The target is aconitate hydratase from Bacillales.

Target sequence: MIALKDRQLVYEFLILDVAIRSLQHDIEHIQKLKFSSLYEQHLGAILNHLQRDITWRKKQLAGSKIRLIKWVKVNGNFSNAILATAGEDVSIRFSTHALKQNSQILIEKRMVPIE

Starting minibinder sequence: NEEEEEEDAEEIIETIIQLRFGQPKKIRKRLYKIAEKIDENGKVSEEAEEELREAFKSLDDEARDRYRPAIESLPRRLRKIFQ

The two are predicted to dock like this:
Amino acid sequence: MIALKDRQLVYEFLILDVAIRSLQHDIEHIQKLKFSSLYEQHLGAILNHLQRDITWRKKQLAGSKIRLIKWVKVNGNFSNAILATAGEDVSIRFSTHALKQNSQILIEKRMVPIE
Amino acid sequence: NEEEEEEDAEEIIETIIQLRFGQPKKIRKRLYKIAEKIDENGKVSEEAEEELREAFKSLDDEARDRYRPAIESLPRRLRKIFQ
């Protein structure tokens, strides 16, 4: 069982992990087909911010002996994150829909600087 | 039983943590306090259930829709909270 405080940090880390993977995939797609250097540079800057955010959280989780082992797709609607802990490994189930939308929120937050 | 109650508490706490994402500060605090109560009690009390029902109703349609599939996968006794 993961303490409540660490669960919040785990969720933030996992959403960042999904956002980063999604953004990397998008960047690779743009590079393969045809690229706009300005658009690719903008996405790269967002990726760098997300990578710094996740690195900080990964460090804090390591202090609690928590790390992501892997994602396991259960079906089209759910994925499980498998986490190593100080005790037994923990499996947490997430809605693919919620993961996708929350990761998009993180990317959009950085894509359009309001100020 | 106690094991079922702990599993229910864990499932609901997880749902609450996810629902907090992207919400205004006031709503995030409200949801976290409910999660703290459930965590401390080791179960979803009737009081916590009612507080969560009211908090969920205060979310906008987009937030509620985001978690509809996850909510529908909950045991029937837990799904009632979000109706």

All structures and effects on binding described here are computed predictions, not measurements.

## Variant 1: I13L, A35G, P69F, A70Q

Together, the binder changes I13L, A35G, P69F and A70Q are predicted to improve binding. In helix 4, A70 only grazes the target, whereas the longer, polar Q70 hydrogen-bonds to the backbone of target strand residues R93 and S95. F69 rests against target H97, as the proline does. L13 in helix 1 stays at the margin, and G35 in helix 2 loses most of the alanine's contact with target L4. The new hydrogen bonds may explain the gain, but no change is tested alone. All four are carried forward as the running best.

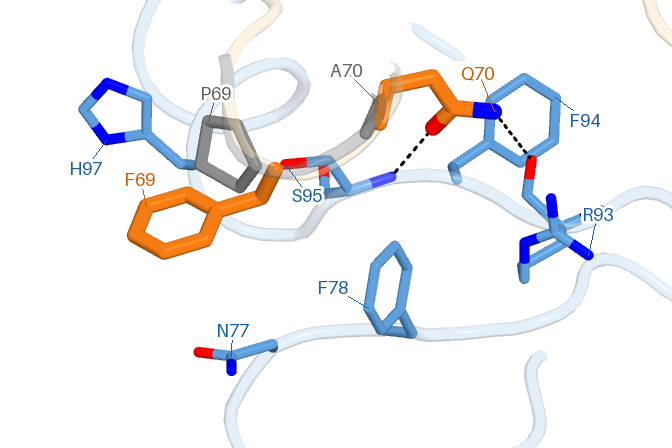
Binder changes P69F and A70Q, with old side chains in gray, new ones in orange, and target residues including F78, R93, S95 and H97 in blue. The close-ups each come from a single predicted structure, whose polar contacts are dashed; some don't hold up in repeat predictions, and the text doesn't count them.

## Variant 2: E14N

E14N, in binder helix 1, is computed to be favorable. A salt bridge to target R7 becomes a hydrogen bond, and contact with target I92 persists. Binder E10 already pairs with that arginine, so a neutral amide may suit this spot better than a second acid. Elsewhere, binder L13 and F69 gain contact with target R7 and F78, respectively, while binder F21 and E36 lose some packing. N14 joins the running best.

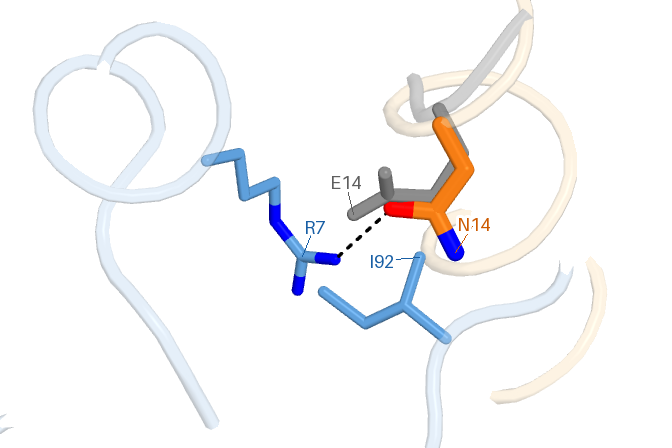
Binder change E14N beside target R7 and I92.

## Variant 3: G35Q, D39M, Q70V, S73W

The combination of G35Q, D39M, Q70V and S73W is expected to hurt greatly. In the running best, binder S73 sits against target F78 and hydrogen-bonds to target R93, while the other three positions make only light contact. The variant cannot be placed reliably on the target, so crowding by tryptophan at the serine's site is only one possible cause. The set is dropped.

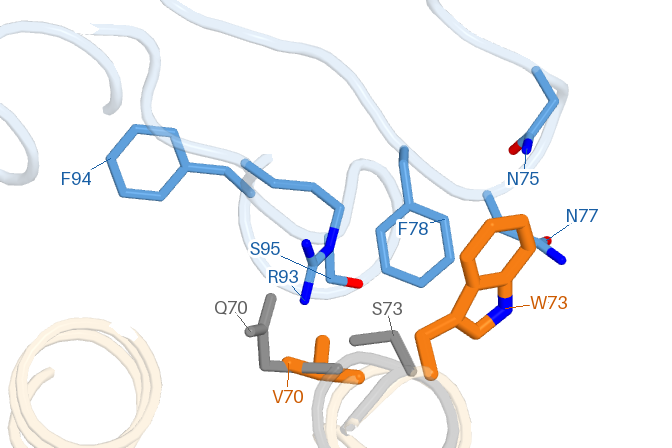
S73W and Q70V overlaid on the earlier design's pose, near target F78, R93, F94 and S95.

## Variant 4: F21Y

F21Y, in the loop after binder helix 1, is predicted to be harmless but no help. Tyrosine keeps the ring's contacts with target I15 and N102 and also reaches target Y11 and E12. The site appears to have room for a hydroxyl without rewarding it, and F21 stays.

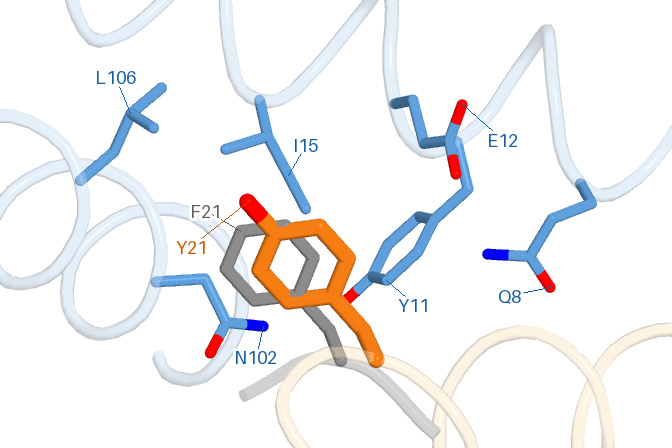
Binder change F21Y among target Y11, E12, I15 and N102.

## Variant 5: D65Q

Predicted binding is essentially unchanged by D65Q in binder helix 4. The aspartate only brushes target H97, and the glutamine has no lasting contact, consistent with a peripheral position where charge matters little. The change is not kept.

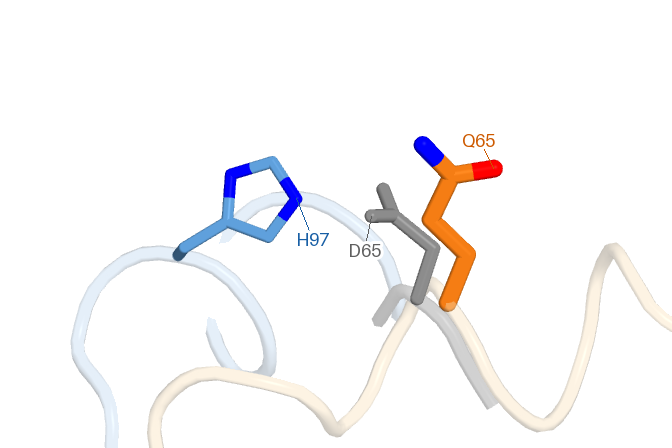
Binder change D65Q with target H97.

## Variant 6: L13E

L13E, in binder helix 1, is computed to be strongly unfavorable. Leucine lies against target R7, whereas glutamate forms a salt bridge with it. However, the bridges from binder E10 to target R7 and from binder E11 to target R93 disappear, as does the contact of binder N14 with target I92. The new acid may compete with E10 and shift the helix, costing more than it adds. L13 stays.

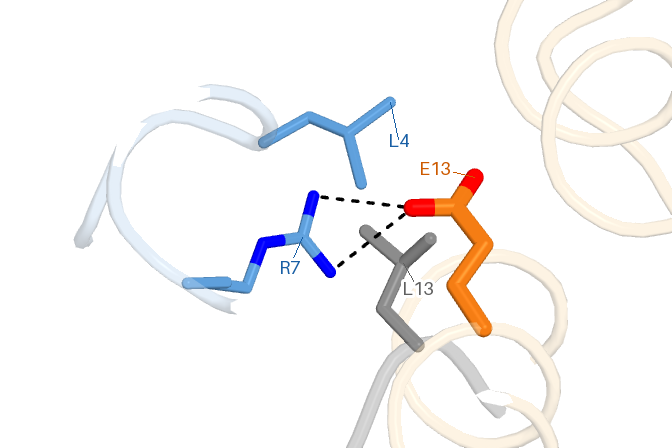
Binder change L13E next to target L4 and R7.

## Variant 7: E10D, L13F, R66A, F69N

E10D, L13F, R66A and F69N are jointly predicted to impair binding severely. In the running best, binder E10 and L13 engage target R7, binder R66 lies along target A98 and Q101, and binder F69 covers target N77, F78 and H97. Shortening the acid and trimming two large side chains could weaken both regions, but the modelled complex is too uncertain to show this. None is retained.

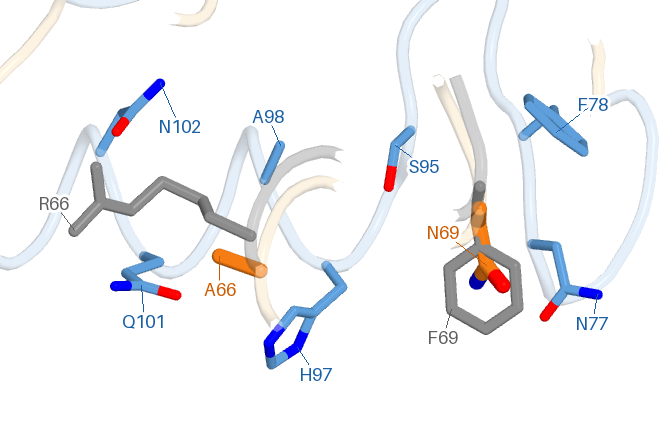
R66A and F69N in the binder, with target N77, F78, H97, A98 and Q101.

## Variant 8: D39E

D39E, in binder helix 2, is expected to help. Aspartate scarcely reaches target A3 and L4, while glutamate both packs against L4 and hydrogen-bonds to its backbone. Because the charge is the same, the benefit probably comes from the reach of one extra methylene group. E39 enters the running best.

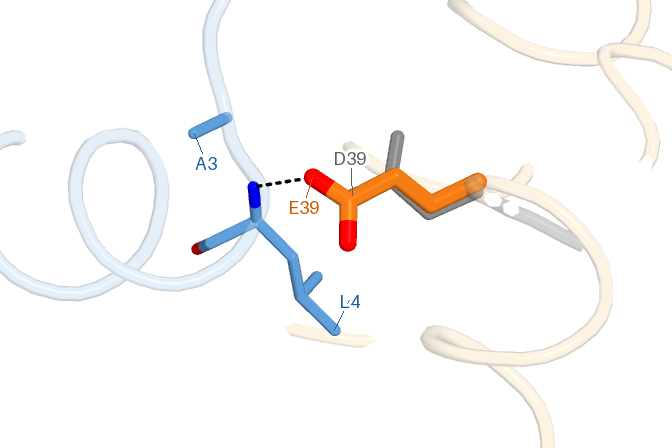
Binder change D39E beside target A3 and L4.

## Variant 9: E6I

E6I, early in binder helix 1, is computed to be neutral. Glutamate has only a glancing contact with target M1, and isoleucine finds no consistent partner, so there seems to be little to lose or gain. E6 remains.

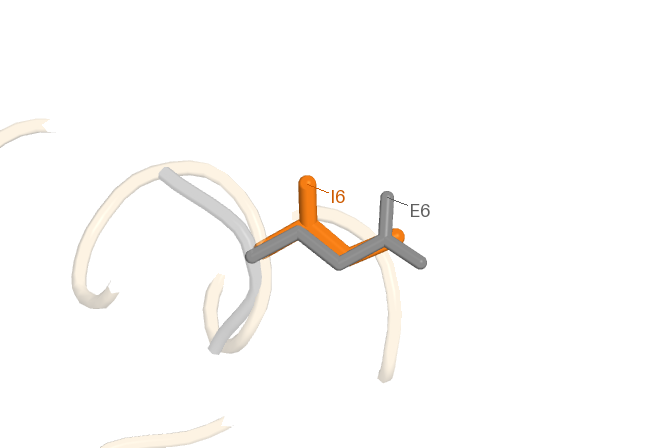
Binder change E6I, with no target residue near enough to draw.

## Variant 10: I17F, L19F, R20E, Q70I

Combining I17F, L19F, R20E and Q70I is predicted to be very harmful. Beforehand, binder I17 nestles among target R7, Q8 and Y11, binder R20 hydrogen-bonds to target Q8, and binder Q70 bonds to the backbone of target S95. Binder L19 is outside the interface. Added bulk at 17, charge reversal at 20 and loss of the amide at 70 are all plausible causes, but no dependable bound structure emerges. The variant is set aside.

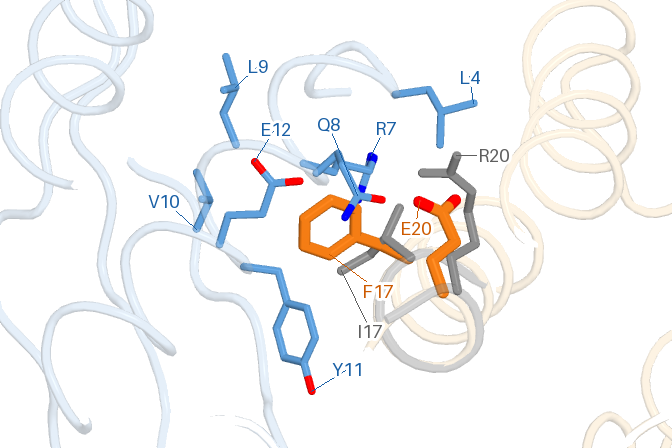
I17F and R20E superimposed on the earlier design's pose, near target R7, Q8, Y11 and E12.

## Variant 11: F21S, E39F, Q70V, S73R

The set F21S, E39F, Q70V and S73R is computed to be highly unfavorable. It removes the binder ring that meets target I15 and N102, and replaces the side chains that hydrogen-bond to target L4, S95 and R93. With the variant's placement unresolved, its new contacts are unknown and the loss cannot be assigned to one change. The running best stands.

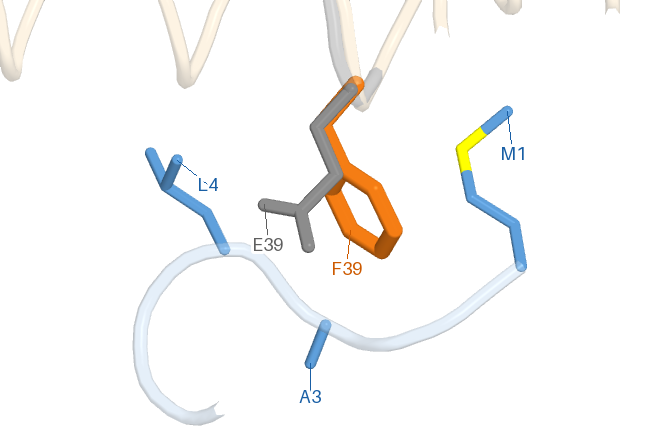
E39F laid onto the earlier design's pose, with target M1, A3 and L4.

## Variant 12: I17N, Q18F, F69P, Q70V

Made together, I17N, Q18F, F69P and Q70V are expected to hurt badly. Binder I17 and Q18 both contact target Y11 in the running best, and the changes reverse their nonpolar and polar characters. Helix 4 also gives up the F69 ring and the Q70 amide. Both helices may lose their fit, although the variant yields no trustworthy complex to confirm it. All four are discarded.

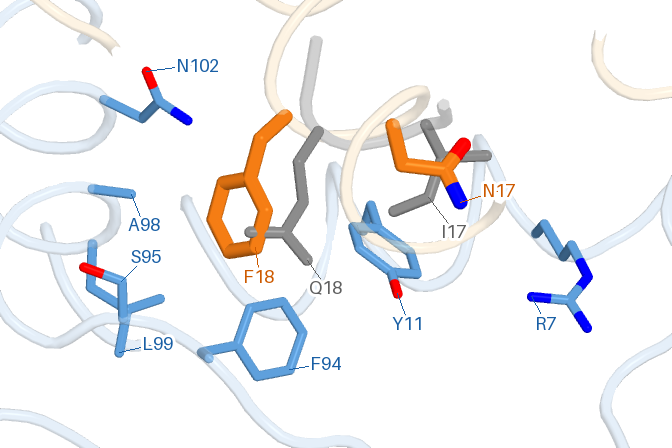
Binder changes Q18F and I17N near target R7, Y11 and F94.

## Variant 13: Q18A, F21A, E39M, R66Y

Q18A, F21A, E39M and R66Y are predicted to impair binding greatly as a group. Binder A18 keeps target Y11 but loses F94, and binder A21 no longer reaches target I15 or N102. M39 trades the hydrogen bond to target L4 for contact with target M1. Y66 gains a hydrogen bond to target N102, but binder Y67 loses its own. The scattered losses seem to outweigh the new contacts, and nothing is carried forward.

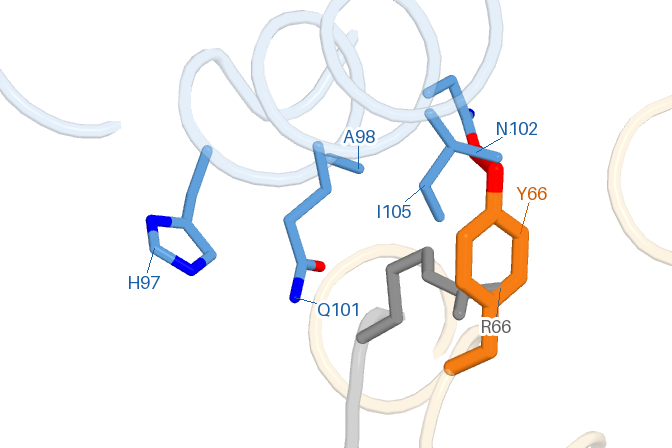
Binder change R66Y facing target A98, Q101, N102 and I105.

## Variant 14: Y32R

On its own, Y32R in binder helix 2 is predicted to be very harmful. Tyrosine packs against target L4, which arginine hardly meets. The target's leucine probably needs the broad nonpolar face of a ring, and a flexible, charged chain is a poor substitute. Y32 is kept.

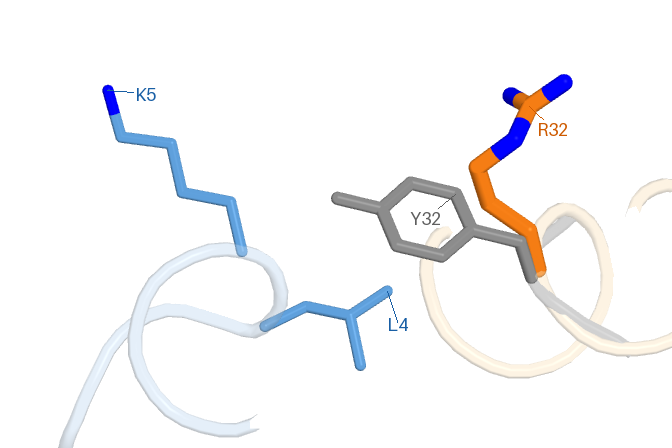
Binder change Y32R beside target L4 and K5.

## Variant 15: E11Q, I17M, R66A, R68T

With E11Q, I17M, R66A and R68T, the computed effect is strongly unfavorable. Neutral Q11 loses the salt bridge to target R93, and short A66 only skims target A98 and Q101. M17 keeps the isoleucine's partners and adds target L4, while position 68 stays off the interface. Hydrogen bonds from binder R20 to target Q8 and binder S73 to target R93 also vanish. Lost polar contacts may account for much of the penalty, and the set is rejected.

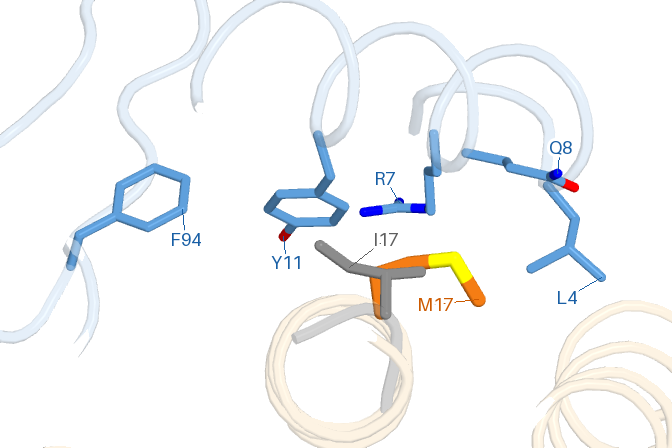
Binder change I17M among target L4, R7, Q8 and Y11.

## Variant 16: F56Y

F56Y, in binder helix 3, is expected neither to help nor to hurt. Neither ring is in sustained contact with the target, which likely explains why the hydroxyl matters so little. F56 stays.

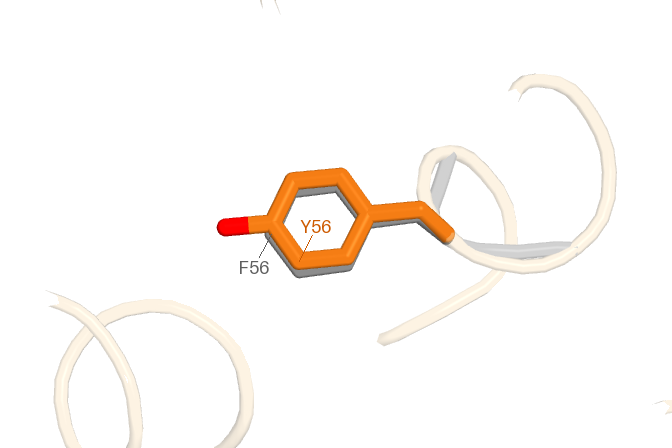
Binder change F56Y, with no target residue within drawing range.

## Variant 17: N41K

N41K leaves predicted binding about where it is. This position in binder helix 2 has no stable target partner before or after, so the added positive charge appears to go unused. The change is not adopted.

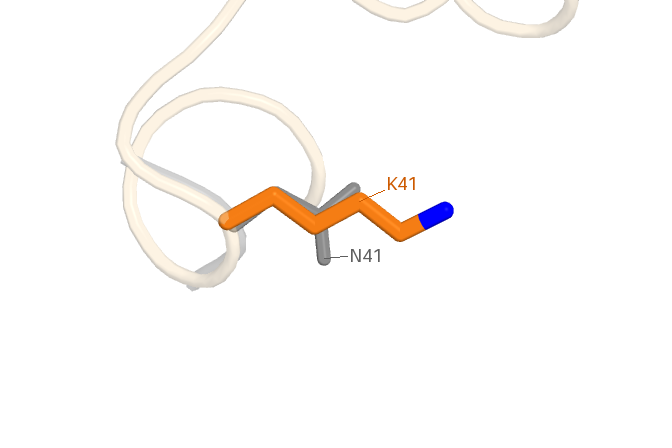
Binder change N41K, with no target residue close enough to appear.

## Variant 18: T15L, Y32K, K37R, F69P

T15L, Y32K, K37R and F69P together are predicted to impair binding sharply. Binder positions 15 and 37 remain outside the interface. K32 largely loses target L4, echoing the arginine of variant 14. P69 retains only a faint contact with target F78, where phenylalanine spans N77, F78 and H97. Losing the two rings is the likely cause, though only position 32 has been changed in isolation. The running best is unchanged.

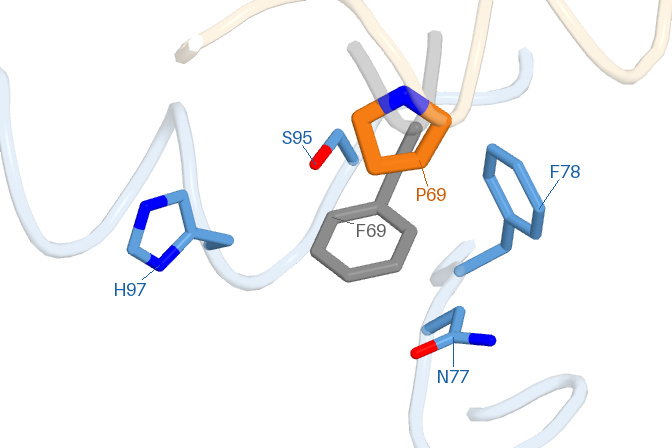
Binder change F69P with target N77, F78, S95 and H97.

## Variant 19: F21L

The binder loop change F21L is computed to be unfavorable. Leucine still meets target I15 and N102 and adds Y11, so the contacts do not explain the decline. Since tyrosine is tolerated here, the site may prefer a flat aromatic ring to a branched chain. F21 is retained.

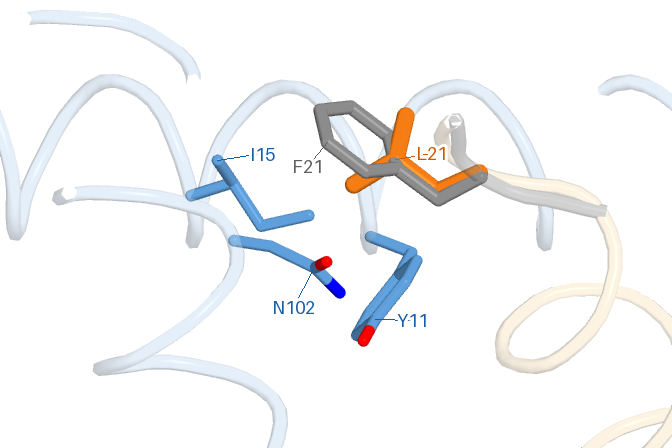
Binder change F21L among target Y11, I15 and N102.

## The best design and what the predictions favor

The best design overall is variant 8, which carries I13L, E14N, A35G, D39E, P69F and A70Q. It is predicted to bind far better than the starting design, and its interface is modelled with confidence.

Final sequence: NEEEEEEDAEEILNTIIQLRFGQPKKIRKRLYKIGEKIEENGKVSEEAEEELREAFKSLDDEARDRYRFQIESLPRRLRKIFQ

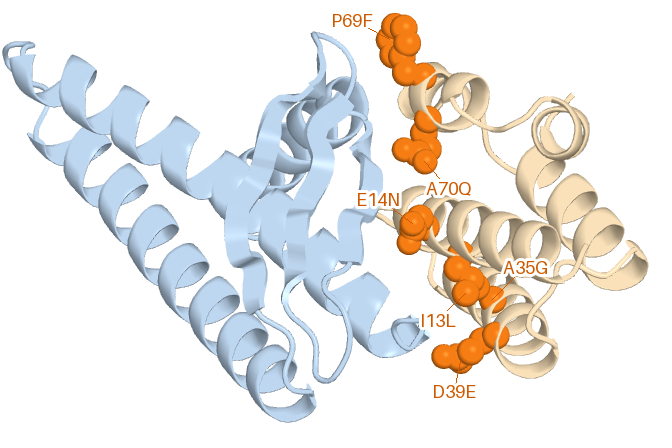
The whole final complex, with the target in pale blue, the binder in pale orange and side chains that differ from the start as orange spheres.

Along binder helix 1, the predictions favor mixed chemistry around target R7: an acid at 10, a nonpolar side chain at 13 and a neutral amide at 14. Binder E11 pairs with target R93, binder I17 and Q18 meet target Y11, and binder R20 hydrogen-bonds to target Q8, although these four are changed only in groups. In the following loop, position 21 does best with an aromatic ring against target I15 and N102.

In helix 2, the predictions favor holding target L4 with tyrosine at 32 and with glutamate at 39, which is long enough to reach its backbone. Single changes support both choices. In helix 4, the favored arrangement has R66 and Y67 against the target helix around A98, an aromatic ring at 69 by target F78 and H97, an amide at 70 for the target's strand backbone, and a small polar residue at 73. This arrangement rests on modelled contacts and combined changes, so each position's share is uncertain.

The predictions argue against an acid at binder position 13, a flexible positive side chain at 32, smaller residues at 21, and combinations that strip away interface rings or replace hydrogen-bonding side chains with nonpolar ones. The changes tried at 6, 41, 56 and 65, at or beyond the edge of the interface, are expected to make little difference.